# Fitting a nanobody to a charged, helical site on a heme-binding protein

A surface that mixes charged and greasy side chains poses a chemical problem: a binder must cover the nonpolar patches while giving nearby polar groups partners as good as the water it displaces. The target here, a heme-binding protein from Gammaproteobacteria, offers such a surface across its helices and loops. Every structure and every judgement of binding below comes from computation, not experiment.

Target sequence: MTSKLHNYVMALFFIFLSTTACAQEDESLMTYDLATRAMEAAEAYAREQGWNVTILITDQNNSVVMVRRLDGAGARTWDFATAKALAVNETGLSSGEYGRRILAQEIEEVEGAVTFAGGVPVFVNGQRIGAIATSGVRANQDEEVSIAGAETIGSTSSN

Starting nanobody: EVQLVESGGGLVQPGGSLRLSCAASGYTSSIHVMGWYRQAPGKGREFVAAIDRSGKTNYADSVKGRFTISRDNSKNTVYLQMNSLRAEDTAVYYCAALTTRRPADPYWGQGTQVTVSS

Computed backbone of the complex, before any changes:
């Protein structure tokens, strides 16, 4: 009566591992203070380049924390920035990487997202706390603005 | 609407090299990602490489280190430099592009045949 009882004990251990994730999903990890620091750096970078953009910052649940639409940013820049942030928050990838992986058929399409650069994740200690997305200039330039903001408070990669 | 035209396919010996080109025309300002797929006889179409406007790239594991995707600085043309070619690289190679209007539904070229055989 020894090997079968041992197997039951091992099976019971696997049942106890799933208890705590739900409580953290209610709180925004992209705090107002973090978003303010990131937004100030992103805006400063865009102004230094002479770029008129919308900069949008969300938390990990795709809820908007802060937006700045600079004078001269086109009418559709809000919508594009929102769609870039959606790609980031649904996939954990930059919107540019999302587009490359969509072409590669490695991931499923996110309805409402776009496949061009300008949105980046923000990671702190391996945890994605939200997204920064920029729209108003070329997609790679939008991404430069977003990276400039993200790197003041975290990293654009999980590693 | 976008049209993609591949060129540069052909017959090559194992260990040899080829360079494929894909020229895009039409509403090319909407193109954000371009890439290459291939389809061997009797197999499904498989991803080879992708490049975006910023020059960032993705490669299939089977071609890393041997193939290089690049963009022409004059825009709207991408290249696939294929080195150290093997018999299993034999396929029809297709250019693909994603656009603002079709963010997950690529435009496809007609394909160019690459045959690696002694």
């Amino acid at each position: 009566m020894t090997s079968k009882l041992h197997n039951y004990v091992m099976a019971l251990f696997f049942i106890f591992l799933s208890t705590t994730a739900c409580a953290q999903e209610d709180e925004s990890l992209m705090t107002y203070d973090l978003a303010t620091r990131a937004m100030e750096a992103a805006e400063a970078y865009a102004r230094e380049q002479g770029w008129n953009v919308t900069i949008l910052i969300t938390d990990q649940n795709n809820s908007v924390v802060m937006v700045r639409r600079l004078d001269g940013a086109g009418a559709r820049t809000w919508d594009f920035a929102t769609a870039k942030a959606l790609a980031v928050n649904e996939t954990g990838l930059s919107s540019g990487e999302y587009g490359r992986r969509i072409l590669a058929q490695e991931i499923e399409e996110v309805e409402g997202a776009v496949t061009f650069a300008g949105g980046v994740p923000v990671f702190v200690n391996g945890q994605r706390i939200g997204a920064i997305a920029t729209s108003g200039v070329r997609a790679n330039q939008d991404e430069e603005v977003s990276i400039a903001g993200a790197e003041t408070i975290g990293s654009t990669s999980s590693n | 609407e976008v049209q993609l035209v591949e060129s540069g396919g052909g017959l090559v010996q194992p260990g040899g090299s080829l360079r494929l080109s894909c020229a895009a025309s039409g509403y090319t300002s909407s193109i954000h990602v371009m890439g290459w797929y291939r389809q061997a006889p009797g197999k499904g179409r498989e991803f080879v490489a992708a490049i975006d406007r910023s020059g960032k790239t993705n490669y299939a594991d089977s071609v890393k280190g041997r193939f290089t995707i690049s963009r022409d600085n004059s825009k709207n043309t991408v290249y696939l430099q294929m080195n150290s070619l093997r018999a299993e690289d034999t396929a029809v190679y297709y250019c693909a592009a994603l656009t603002t209007r079709r963010p997950a539904d690529p435009y496809w070229g007609q394909g160019t045949q690459v045959t690696v055989s002694s």

Residues are numbered sequentially along each chain, without an antibody numbering scheme. In the starting model, binder Asp52, Lys56 and Asn58 of CDR2 surround target Arg100, while binder Val33, Leu98 and Pro106 meet target Leu103. A script chooses changes to the binder, and each variant is built from and compared with the best design so far, the incumbent.

## CDR1, CDR2 and the helix bearing target Arg100

The variant combining V33H and N58Q ranks lower than the starting design. Binder Val33 originally rests against target Gly99, Arg100 and Leu103, while binder Asn58 hydrogen-bonds to target Glu97 and Arg100. A bulky polar ring or a longer amide could upset that fit, but the variant cannot be docked reliably and neither change can be singled out.

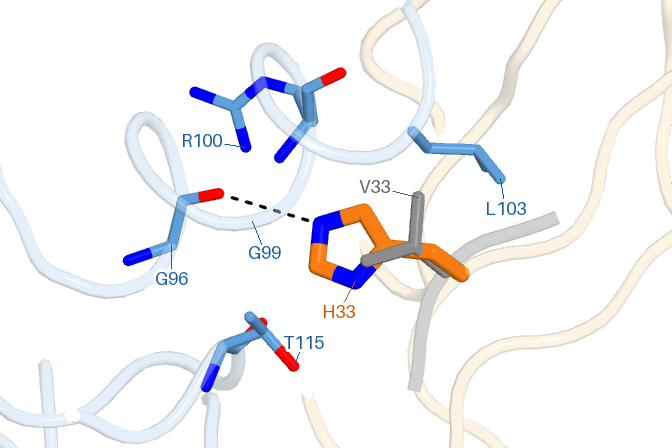
V33H near target Gly99, Arg100 and Leu103, with the old side chain gray, the new one orange and target residues blue. These views use one predicted model apiece and draw its polar contacts as dashes; the text counts only contacts that most of the models share.

S29R, in CDR1, also ranks lower. Binder Ser29 has no consistent contact to lose, and the arginine variant's placement is uncertain, so contacts do not explain the result.

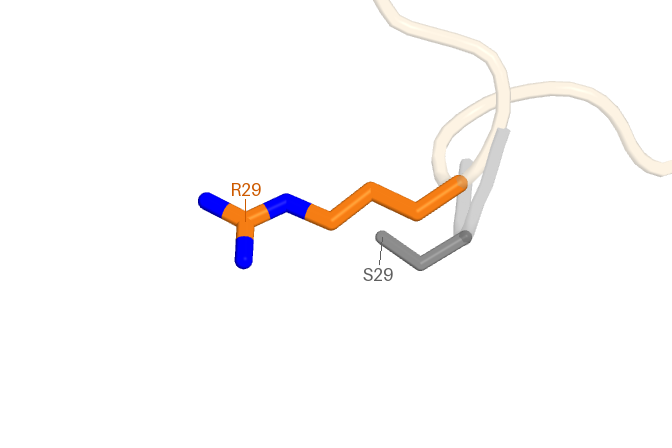
S29R, with no target residue close enough to draw.

Together, K56R and A97G rank below the incumbent. Binder Lys56 lies along target Arg100 and forms a salt bridge with target Glu143, whereas binder Ala97 makes no lasting contact. Arginine keeps the charge but alters its shape, and glycine may loosen the base of CDR3. With no dependable model of the complex, either could be responsible.

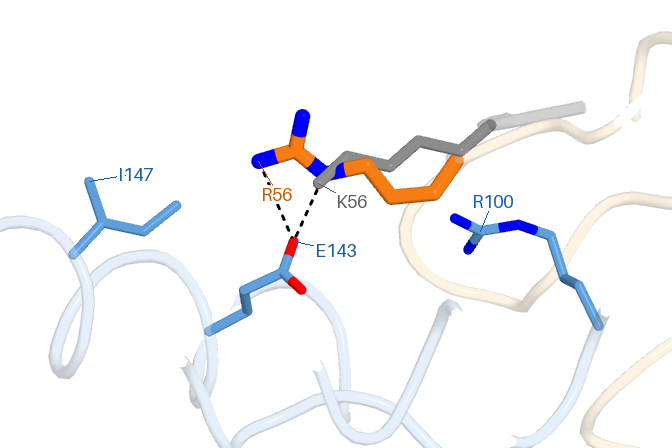
K56R beside target Arg100, Glu143 and Ile147.

With S54T, the variant ranks far higher and becomes the incumbent. Binder Ser54 only grazes target Asn140, but threonine settles against it. The added methyl group probably fills a small gap while preserving the hydroxyl. Binder Tyr37 loses its contact with target Gln105, at no evident cost.

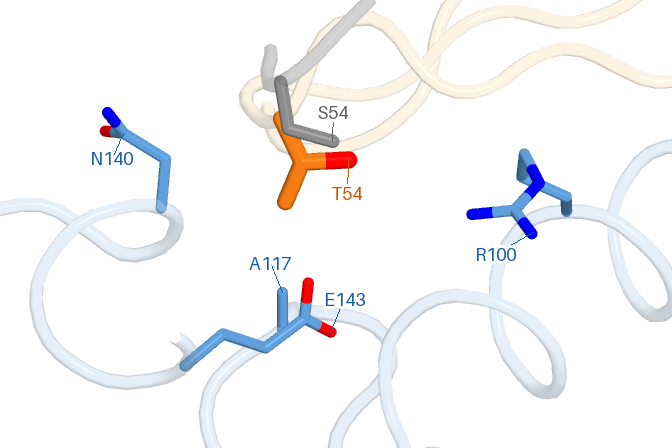
S54T among target Arg100, Ala117, Asn140 and Glu143.

The pair R53L and N58D ranks higher, and both changes are carried forward. Binder position 53 only skims target Ala139 and Asn140 with either side chain. Binder Asp58 trades the asparagine's hydrogen bonds to target Glu97 and Arg100 for a salt bridge with Arg100. CDR3 also shifts: binder Thr100 reaches target Phe116, binder Arg102 engages target Gly112 and Val114, and binder Ala104 stops resting against target Glu109. This comparison alone cannot divide the credit.

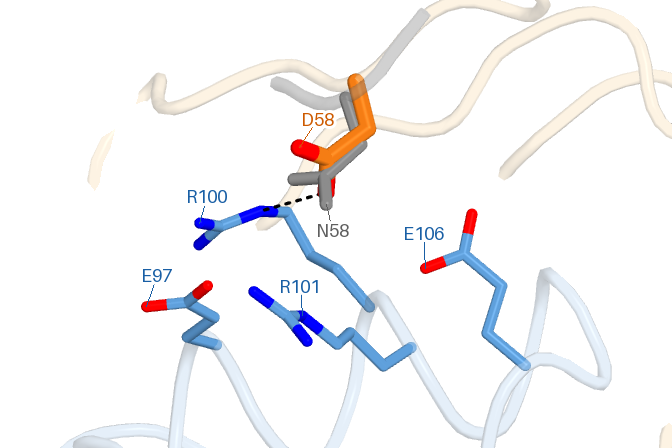
N58D near target Glu97, Arg100 and Arg101.

## CDR3 and the carboxylates of CDR2

P103N ranks far lower. In the incumbent, binder Pro103 merely brushes target Glu109, as does its replacement, so the larger effects lie elsewhere. Binder His32 gains hydrogen bonds to target Thr115, but binder Val33 leaves target Gly99, binder Leu98 leaves target Ile102, and binder Ala104 loses a backbone hydrogen bond to Glu109. Proline restricts backbone rotation and may hold CDR3 in a useful shape.

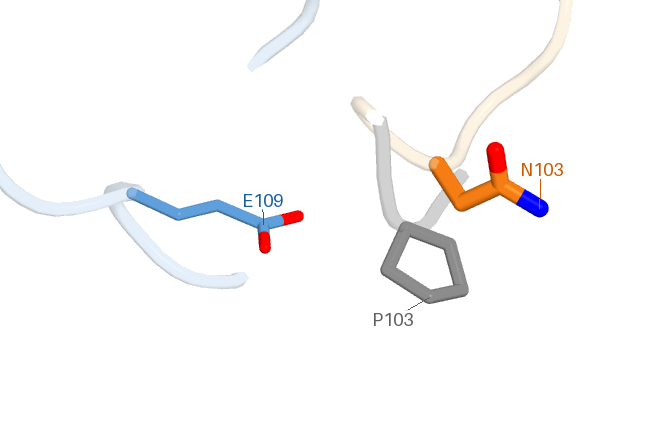
P103N beside target Glu109.

A large drop in rank follows T54N with A104K. These changes replace the threonine against target Asn140 and put a long, charged side chain on the residue whose backbone bonds to target Glu109. Lysine might seem a natural partner for that glutamate, but no credible complex emerges, and the two effects remain entangled.

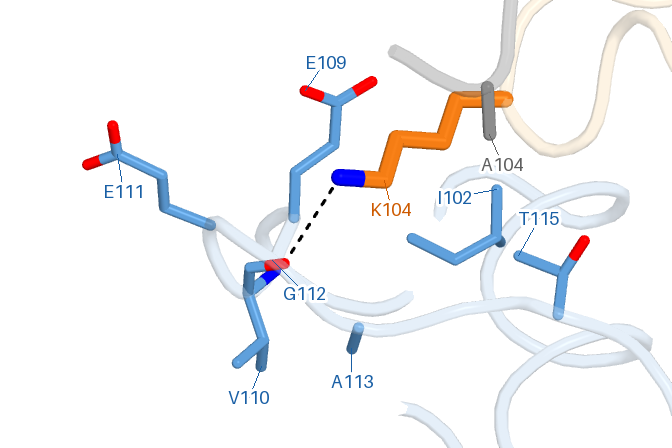
A104K near target Ile102, Glu109 and Thr115.

D52N alone ranks far below the incumbent. Binder Asp52 lies against target Arg100 and forms a salt bridge with it, while the asparagine variant has no well-defined position on the target. Because the amide is nearly the same size as the carboxylate, lost charge is the likeliest cause.

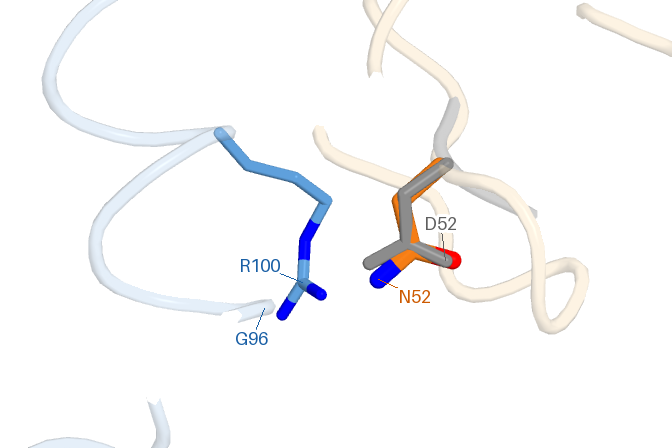
D52N laid onto the earlier design's pose, near target Gly96 and Arg100.

The R102M variant ranks lower. Binder Arg102 donates a hydrogen bond to the backbone of target Gly112 and leans on target Val114. Methionine instead lies against target Gly112 and Ala113. Its side chain cannot donate that bond, and its new contacts apparently fail to compensate.

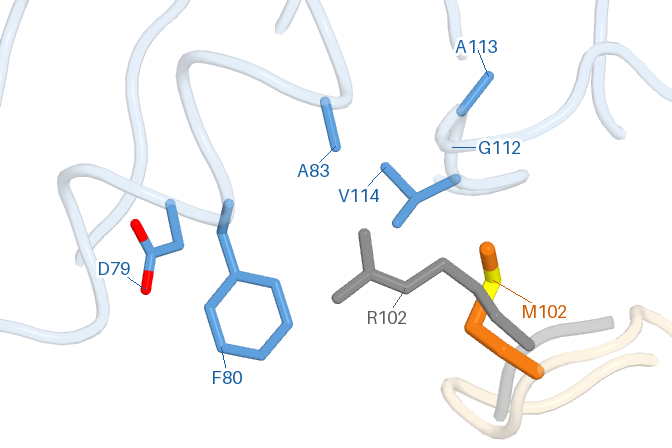
R102M near target Gly112, Ala113 and Val114.

Combining D52G and D58G sends the variant far lower. Both binder aspartates form salt bridges with target Arg100, and glycine removes their charge and bulk while making the backbone more flexible. The complex is no longer modelled with confidence. The result fits the sensitivity of position 52 but says little about position 58 alone.

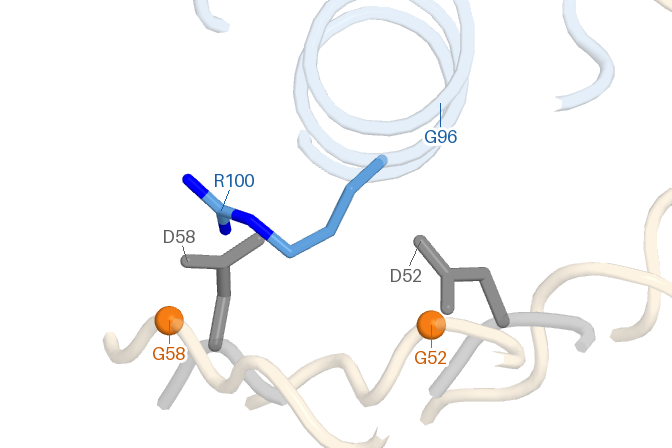
The D52G and D58G variant near target Gly96 and Arg100.

T54E with T57W likewise ranks far lower. Binder Thr54 fits against target Asn140, whereas binder Thr57 makes only glancing contact with target Arg100. Glutamate could bring negative charge near target Glu143, and tryptophan adds considerable bulk, but without a trustworthy structure both explanations are conjecture.

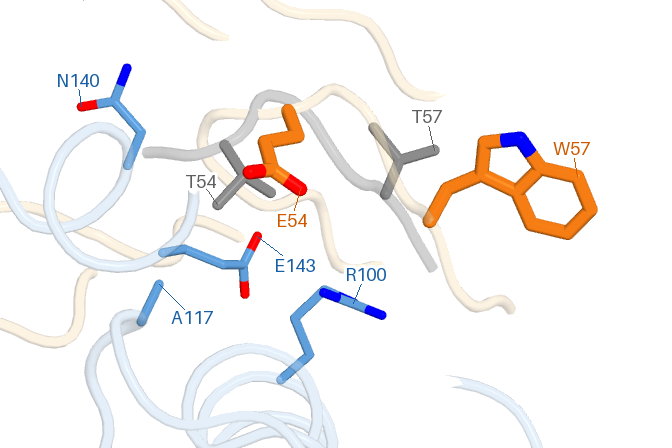
The T54E and T57W variant near target Arg100, Asn140 and Glu143.

D58N, a return to the starting residue, ranks higher and gives a new incumbent. Binder Asn58 gives up the salt bridge and recovers hydrogen bonds to both target Glu97 and Arg100. A neutral amide, which both donates and accepts, plausibly suits these oppositely charged neighbours better than a carboxylate does. The design now differs from the S54T variant only by R53L, so the earlier gain can be assigned to Leu53, although its faint contacts do not show why it helps.

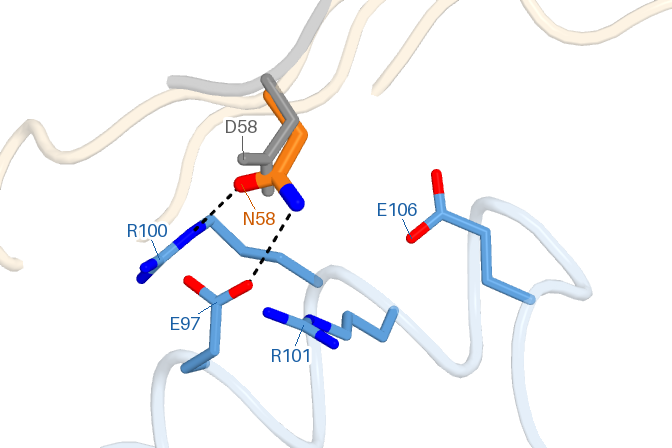
D58N near target Glu97, Arg100 and Arg101.

## The hydrophobic patch and the edges of the site

With L98S, the rank falls far below the incumbent's. Binder Leu98 nestles among target Ile102, Leu103 and Thr115, while serine retains only a slight touch on Leu103. Binder Pro103 moves against Thr115, but binder Arg102 loses target Gly112 and Val114, along with the salt bridge to target Asp79 that it makes in this incumbent. The leucine probably both covers the nonpolar patch and anchors CDR3.

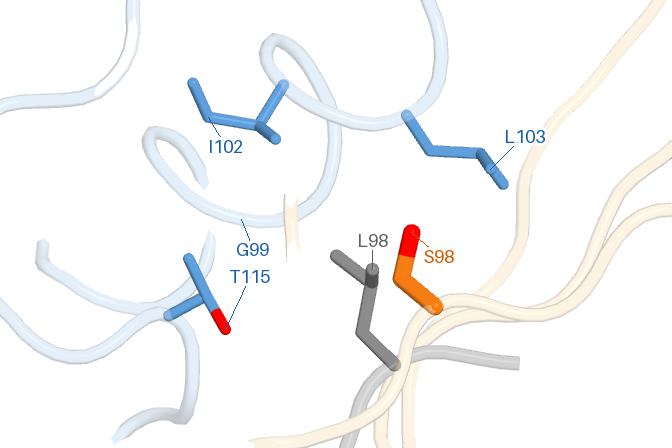
L98S facing target Ile102, Leu103 and Thr115.

A104V ranks about level, so alanine stays. Binder Val104 exchanges the backbone hydrogen bond to target Glu109 for close contact with Glu109 and target Ile102. Binder Thr100 gains target Phe80 and the backbone of binder Pro103 bonds to target Thr115, while binder Arg102 loses its partners. The gains and losses appear to cancel.

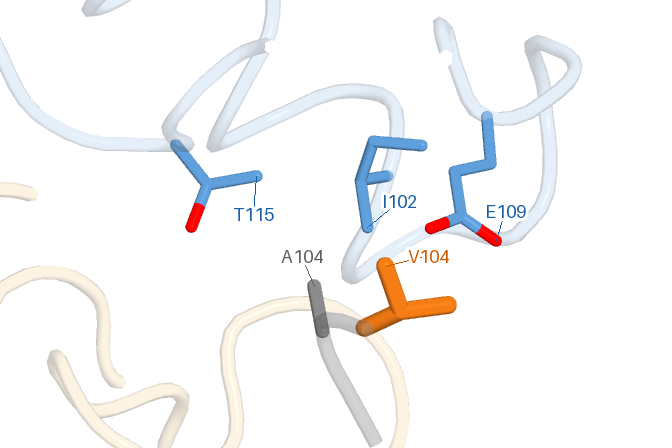
A104V near target Ile102, Glu109 and Thr115.

R102Y leaves the rank essentially unchanged and is not kept. Binder Tyr102 rests against target Glu109, abandoning the arginine's contacts with target Asp79, Gly112 and Val114. Those contacts are therefore replaceable in the model. Tyrosine seems to find an adequate alternative where methionine, tried in an earlier incumbent, does not.

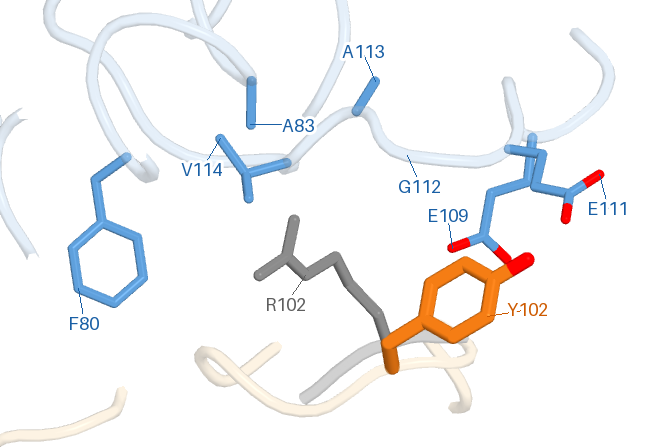
R102Y near target Glu109, Gly112 and Val114.

The single change T54D ranks far lower. Binder Asp54 still meets target Asn140, but places its carboxylate close to that of target Glu143. Binder Asn58 also loses its hydrogen bond to target Glu97, and new contacts from binder Tyr37 and Phe47 to target Gln105 and Leu103, respectively, do not offset the loss. Charge repulsion is a likely cause, and may also apply to the earlier glutamate.

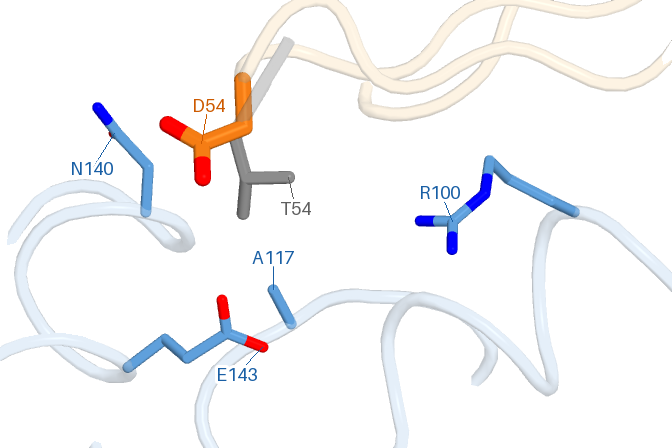
T54D near target Arg100, Asn140 and Glu143.

P103R ranks lower than the incumbent. Despite its positive charge, binder Arg103 only grazes target Glu109, just as proline does. Binder Ala104 moves against Glu109, while binder Arg102 loses its salt bridge to target Asp79. As with asparagine here, an altered loop shape is a plausible explanation.

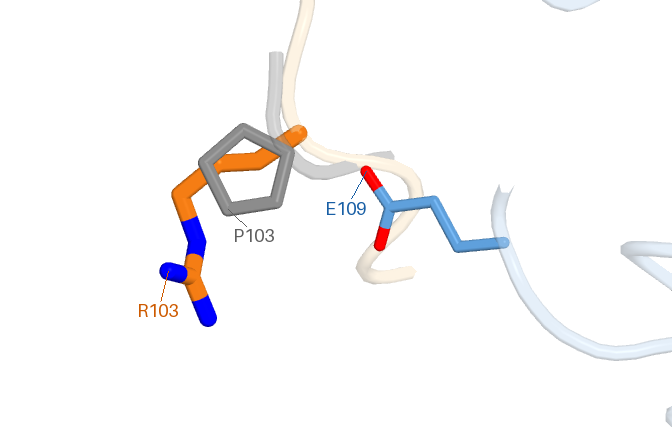
P103R beside target Glu109.

For D52S, the rank is far lower. Serine is shorter than aspartate and cannot form the salt bridge to target Arg100, and the variant's placement becomes unreliable. Together with D52N, this suggests that hydrogen-bonding capacity alone cannot replace the negative charge.

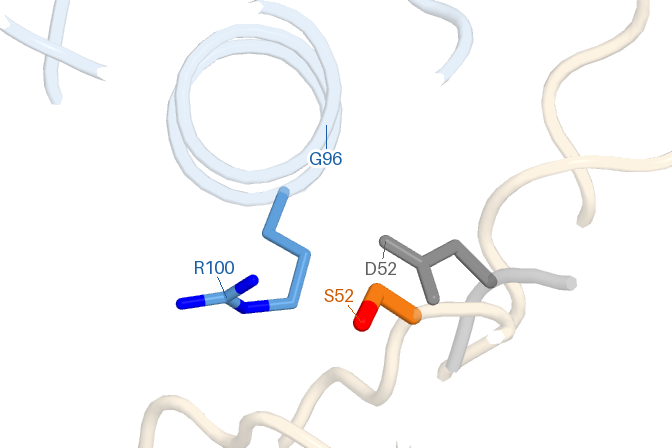
D52S near target Gly96 and Arg100.

## What the target asks of a binder

The best design carries R53L and S54T. It ranks far higher than the starting nanobody, and its interface is predicted with confidence.

Final sequence: EVQLVESGGGLVQPGGSLRLSCAASGYTSSIHVMGWYRQAPGKGREFVAAIDLTGKTNYADSVKGRFTISRDNSKNTVYLQMNSLRAEDTAVYYCAALTTRRPADPYWGQGTQVTVSS

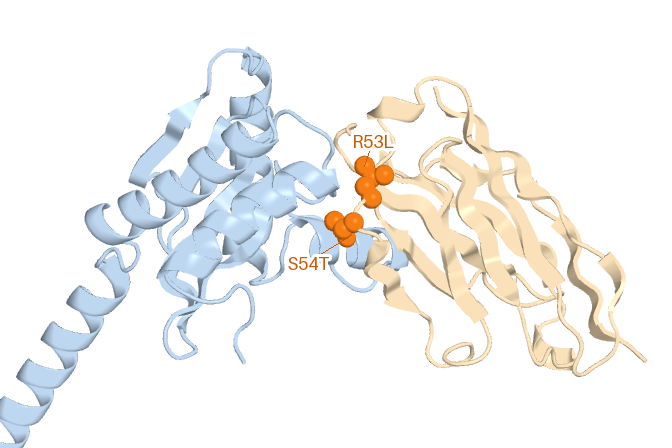
The final complex, with the target pale blue, the binder pale orange and the side chains that differ from the start as orange spheres.

The predictions favor a carboxylate at binder position 52 to pair with target Arg100, and a neutral asparagine at 58 to link Arg100 with target Glu97. They favor a compact, uncharged threonine at 54 against target Asn140, and leucine over arginine at 53. Binder Val33 against target Leu103 and binder Lys56 opposite target Glu143 remain in place, although neither is tested alone.

In CDR3, the predictions favor a hydrophobic leucine at 98 to cover target Ile102, Leu103 and Thr115, and proline at 103, probably for loop shape. There is more freedom at binder position 102, where tyrosine matches arginine, and at 104, where valine matches alanine. The changes to avoid, by these predictions, are removing the charge at 52, placing an acid at 54 beside target Glu143, shrinking Leu98 to a polar residue, and replacing Pro103.